Designing a minibinder against a Thermoprotei 5'-deoxynucleotidase

The target is a 5'-deoxynucleotidase from Thermoprotei, with this sequence: MVTLLGKTLSEVLGALKNIPRTGWVQRGIPPAIAETVASHVYEASVLCLEVGSELVYTGIVSEEEVSRAVMITLVHDIGEGIVGDLNRFVSEEIGELKEKIEEKAIAKIGSRAILPLYREYRERSSIPSMLAHICDKLSTYLQAERYSSLGFDVREIAETSLKEIRILARELCRGSDKCIEIIEKHMHRRS

Its binding site is mostly helical, with a short loop running through it. The binder is a 65-residue miniprotein that lays two helices against this surface, and it starts as: SERERRLKEYRNALQQLQGLLANIIYFFVDGPDSDADDPEDQDIIAQLKQAINKFKLLIAIEEAQ

In silico complex, binder last:
Amino acid sequence: MVTLLGKTLSEVLGALKNIPRTGWVQRGIPPAIAETVASHVYEASVLCLEVGSELVYTGIVSEEEVSRAVMITLVHDIGEGIVGDLNRFVSEEIGELKEKIEEKAIAKIGSRAILPLYREYRERSSIPSMLAHICDKLSTYLQAERYSSLGFDVREIAETSLKEIRILARELCRGSDKCIEIIEKHMHRRS
Amino acid sequence: SERERRLKEYRNALQQLQGLLANIIYFFVDGPDSDADDPEDQDIIAQLKQAINKFKLLIAIEEAQ
């Protein structure tokens, strides 16, 4: 059954379930275990709920901001289902047209909810979007640690993610040591 | 060879651009609530067609050698 929006949205969501995250396959991860965009987004969103909920007790974020951050995280990679993983020749040739195409396509999916969330993620300036970016990178970091435990060399991805989380955390936390401690806790996997 | 590698990359780029153009037409022109005459959509399509033609030319040049 195709809904009013379902054909276009359904096709985008289906693609996200089959597109491996950029960089894993290039680092030797077999396609059979390469994390898809959709599975990454699921983990990032759950982390956003968990981390965000802990941060409410610090006063840095409100419950409403956590809810919005989870929604932003859910949709932040939806453009990947439309544009796909373009090789560098295409990316160089079309330049800024790629971003314009993504935004138009998201608008055309027809959801009044998705486009504002996507734009907020891209602007990266609100508390919900900063939290969403942290959780996106935390998911990537944790997945890199899983691949490392299997013997794959993904240290550059893990180190880059860790550095970016710390930069964003300093900005989000605005001097709160407790806020920093909560975020850092999630980067040290429990045995 | 280097020539064979460039041809493979250019053909991949052409395939990606053709797929992207088809998706844009599907989403912007043939989809619900589409406006086939939207100037921004037509400009996007024109730019993609120009990119496609560029890679067709690059492939033809490499094949002629």

On the target, I82, V83, L86, F89, V90, I94, L97 and I101 form a hydrophobic surface, accompanied by the polar loop residues D85 and N87, the acidic E93, and the lysines K100, K104 and K108. All structures and binding outcomes here are computed predictions, not measurements. Each step applies its mutations to the best design so far and is compared with that design.

1. What does L17V/F28Y do to binding? Nothing notable; predicted binding holds steady. The smaller V17 still reaches target V90. Binder Y28 keeps the ring against target K104 and K108, and trades contact with A105 for packing and a backbone hydrogen bond at L5. Neither mutation is kept.

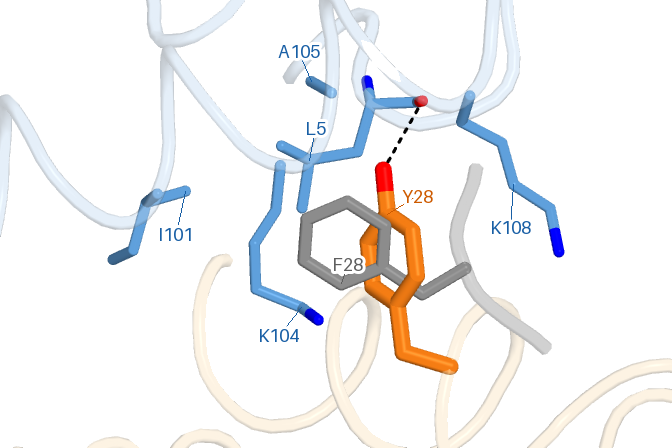
F28Y near target L5, K104 and K108, with the old side chain gray, the new one orange and target residues blue. Each close-up shows one of several predicted models, with close polar atoms joined by dashes; the discussion ignores those that don't recur across predictions.

2. Is E9R/Q47E expected to increase affinity for the target? No; no change is expected. Binder residue 9 rests against target F89 with either charge, suggesting that the contact uses the side chain's hydrocarbon portion. Binder E47 adds a salt bridge to target K100, while binder Q16 loses a hydrogen bond to the target loop. The starting design stays.

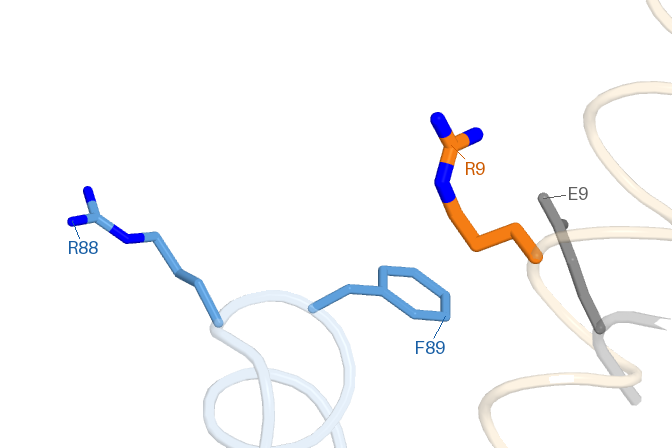
E9R beside target R88 and F89.

3. Were the binder to carry F28T/F55W, how would it fare? Likely on par with the starting design, which remains in place. Threonine gives up the ring's contacts with target K104, A105 and K108. Binder W55 stays against target F89 and hydrogen-bonds to E93. The effects may cancel, or both may be small.

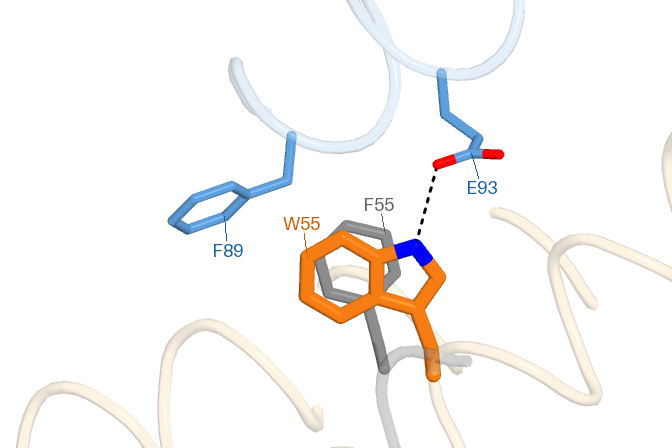
F55W beside target F89 and E93.

4. Does Y26K/I44V hurt binding? No, modelled binding is essentially unchanged. Binder Y26 only grazes target E11, so there is probably little to lose there. On the binder's second helix, V44 lets go of target K100 but retains the hydrophobic partners L97 and I101. The pair is not carried forward.

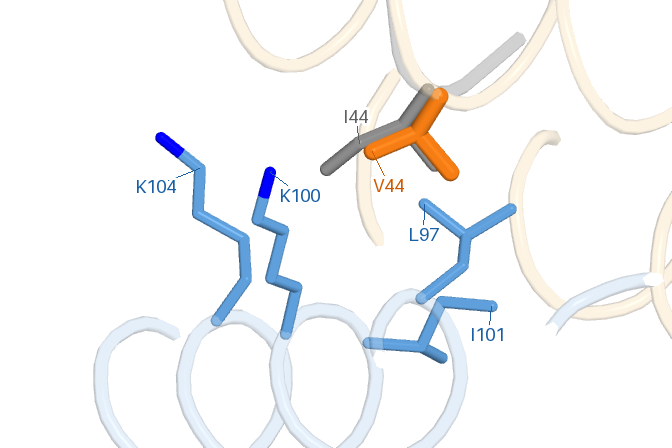
I44V among target L97, K100 and I101.

5. Which direction does binding move with Y10M/F28L? Nowhere; the prediction stays flat. Methionine loses a faint contact with target F89, and leucine merely brushes target K108 where phenylalanine spans three residues. This version of the binder seems to tolerate losing the F28 ring, but neither mutation is kept.

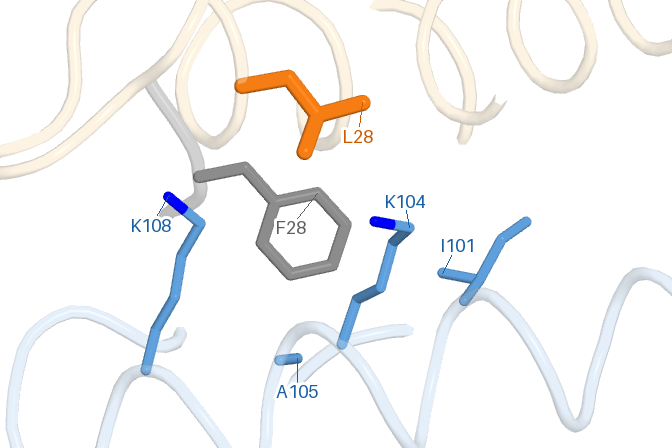
F28L near target K104, A105 and K108.

6. Is this binder improved by E9L/A51Y? It appears so in the prediction, and this becomes the best design so far. Binder A51 hardly reaches target E93, whereas tyrosine lies against E93, I94 and L97 and hydrogen-bonds to the E93 backbone. Binder L9 preserves the contact with target F89. Filling unused space with the ring is a plausible cause, although the mutations are not tested separately.

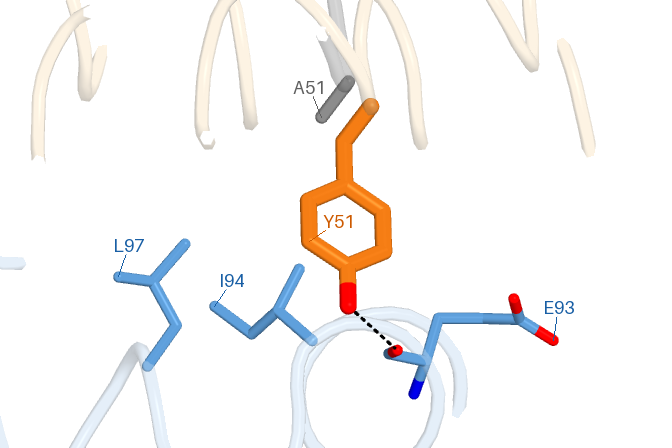
A51Y beside target E93, I94 and L97.

7. What does Q16V/D33R do to binding? Predicted binding holds steady, and the pair is set aside. Valine keeps contact with target V90 but gives up glutamine's packing against L86 and hydrogen bonds to N87. Binder loop residue 33 only skims the target in either form. The contacts do not explain why these losses cost so little.

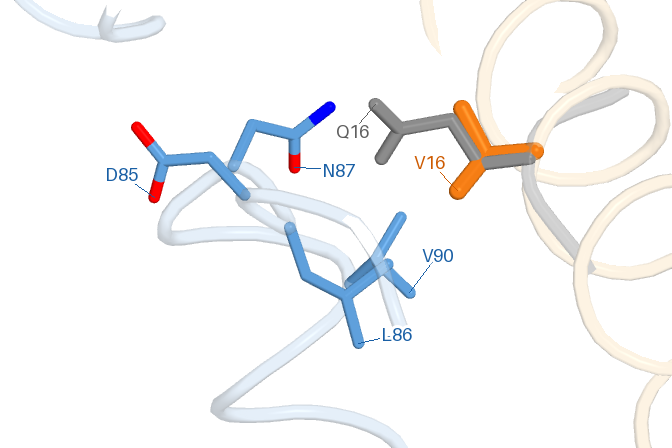
Q16V near target L86, N87 and V90.

8. Is L20A/I24V expected to increase affinity? Yes, an increase is expected, and both mutations are carried forward. Each shrinks a side chain on the binder's first helix: A20 keeps target V83 but loses I101, and V24 now meets I101 only lightly. Meanwhile, binder Q16 gains a hydrogen bond to the target D85 backbone, and binder N23 and F27 reach target I82 and E11, respectively. The helix may be settling differently against the site.

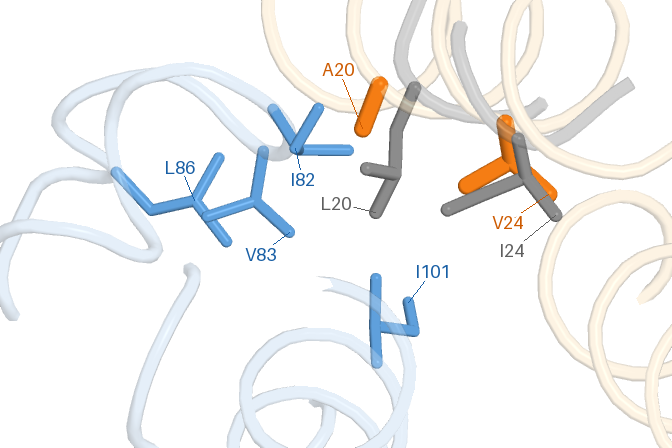
L20A/I24V near target I82, V83, L86 and I101.

9. How would a binder carrying N23Q/F28Y fare? Likely worse than the best design so far, so the pair is dropped. Binder N23 sits against target I82 and hydrogen-bonds to its backbone; the longer glutamine loses that bond and most of the contact. Binder Y28 loses target A105. Since F28Y is tolerated in step 1, suspicion falls on N23Q, without proof.

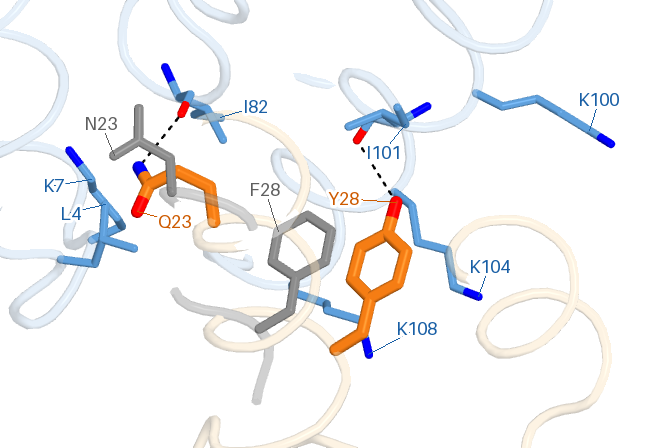
N23Q/F28Y near target K7, I82, K104 and K108.

10. Does N23Q/D41P hurt binding? Yes, it is predicted to hurt, and neither mutation is kept. Binder Q23 touches target I82 but again lacks the backbone hydrogen bond, hinting that the shorter amide fits better. Proline replaces salt bridges to target K104 and K108 with simple packing against K104 and could also disturb the binder's second helix, so either mutation may contribute.

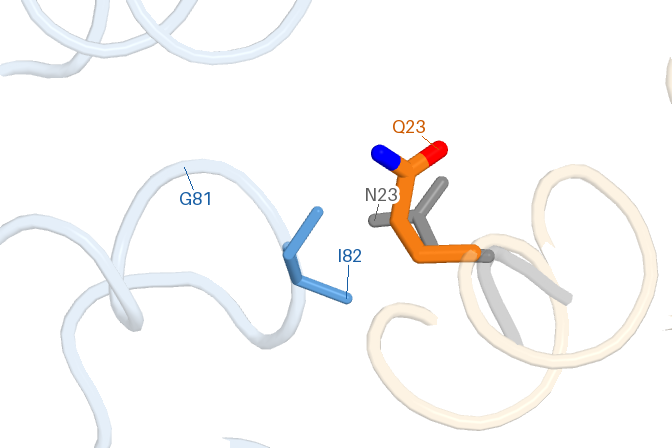
N23Q beside target G81 and I82.

11. Which direction does binding move with Y26Q/D41V? Upward, by prediction, giving a new best design so far. Binder Q26 has no lasting target contact, and V41 surrenders both lysine salt bridges, only brushing target K104. Nearby, binder F27 leaves target E11 and gains A105 and K108. That rearrangement may help, but the mutated residues' own contacts do not explain the gain.

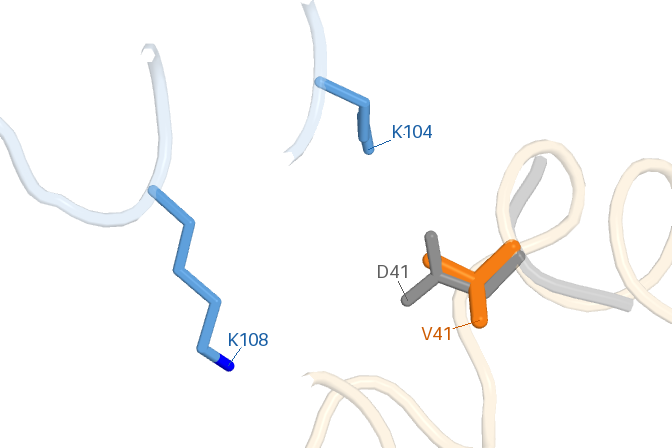
D41V near target K104 and K108.

12. Is the binder improved by E40D/F55L? It appears not; computed binding stays about the same, and the pair is left behind. The shorter D40 loses contact with target K100 but preserves the salt bridge to K104. Binder L55 retains only a trace of the ring's contact with target F89 and none with E93, suggesting that an aromatic residue is not essential here.

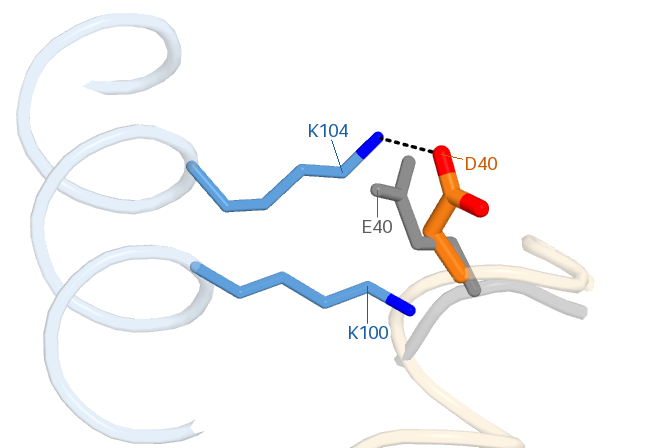
E40D beside target K100 and K104.

13. What does D43E/Q47E do to binding? Nothing notable is predicted, so neither mutation is kept. Binder E43 maintains the salt bridge to target K100, and binder E47 adds another while staying against target L97. A second acid may offer little to a lysine that already has a partner, though this bridge also comes without a gain in step 2.

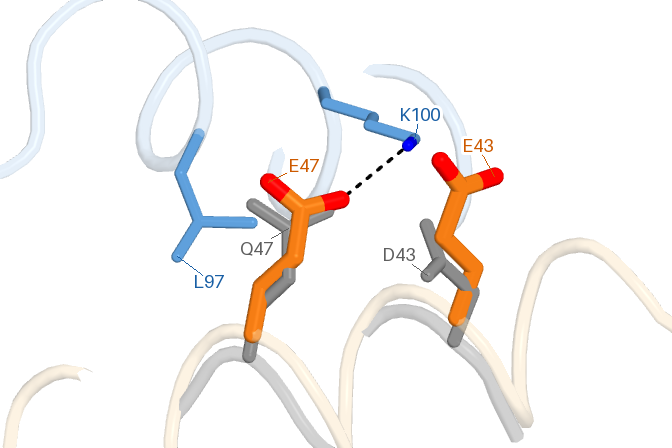
D43E/Q47E near target L97 and K100.

14. Is L9R/D43S expected to increase affinity? No; no change is expected, and the best design so far stands. Arginine lies against target F89, as leucine and glutamate do. Serine forfeits the salt bridge to target K100, another sign that pairing with this lysine may contribute little.

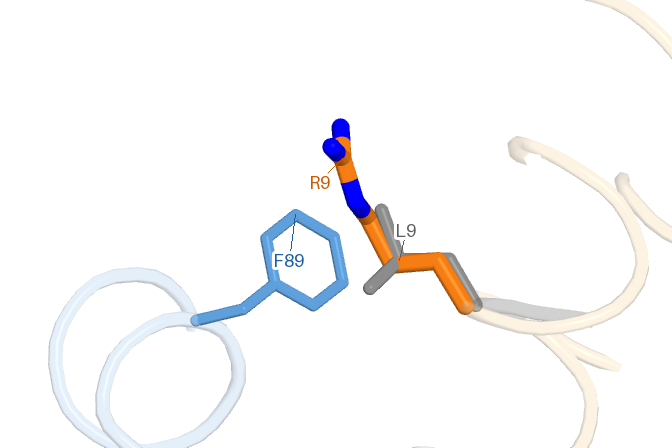
L9R beside target F89.

15. Were the binder to carry F28D/D35Y, how would it fare? Likely far worse, so both mutations are discarded. Binder D28 exchanges broad packing across target K104, A105 and K108 for a salt bridge and a backbone hydrogen bond with K108. In the binder loop, Y35 loses aspartate's bridge to that lysine and finds no stable partner. Removing the F28 ring is tolerated in steps 3 and 5, so the cost may come from partly burying a charge, from losing D35, or from greater reliance on the ring in this later design.

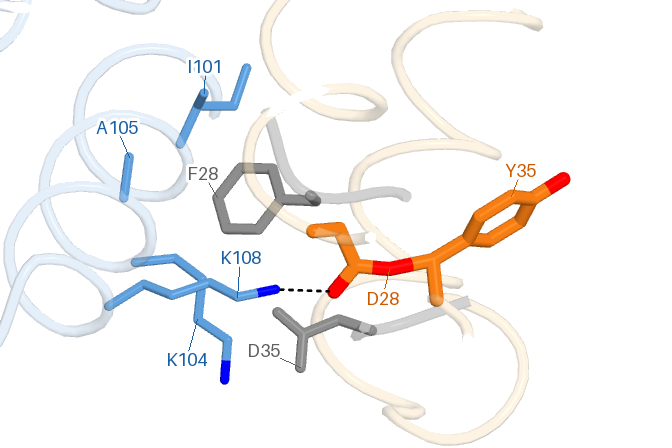
F28D/D35Y near target K104, A105 and K108.

16. Does A20F/D35E hurt binding? No, predicted binding is essentially unchanged, and the pair is not adopted. Phenylalanine reaches target V83, L86 and I101, where alanine only grazes V83, but binder Q16 loses contacts with the target loop, perhaps offsetting this. Binder E35 preserves the salt bridge to target K108. Position 20 apparently need not be small.

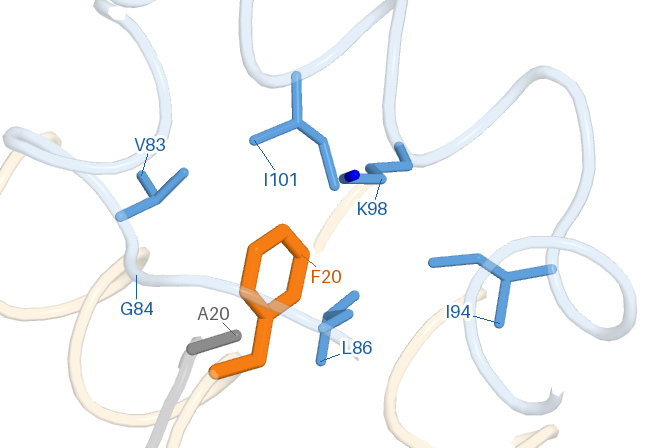
A20F among target V83, L86 and I101.

The best design overall comes from step 11 and carries E9L/L20A/I24V/Y26Q/D41V/A51Y. It is predicted to bind far better than the start, with a confidently modelled interface. Its sequence is: SERERRLKLYRNALQQLQGALANVIQFFVDGPDSDADDPEVQDIIAQLKQYINKFKLLIAIEEAQ

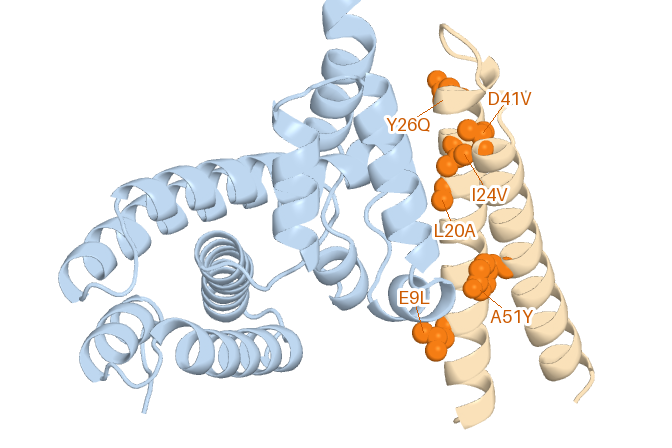
The final complex, with the target pale blue, the binder pale orange and side chains that differ from the start as orange spheres.

The predictions favor a binder that covers the target's hydrophobic surface and hydrogen-bonds to its exposed backbone. On the binder's second helix, I44 and L48 cover target I101, while a large aromatic, Y51, spans target E93, I94 and L97. On the first helix, the compact pair A20 and V24 is favored, with the amides of Q16 and N23 reaching the target backbone at D85, N87 and I82. Binder F27 and F28 lie against target A105 and K108, and acids at binder positions 35, 38 and 40 pair with target K108 and K104.

Binder positions 9, 16 and 55 appear tolerant, an acid at 41 is dispensable, and extra salt bridges to target K100 bring no evident benefit. The predictions argue against lengthening binder N23 to glutamine and, most strongly, against placing aspartate at 28 while replacing the acid at 35 with tyrosine, though both warnings rest on paired mutations.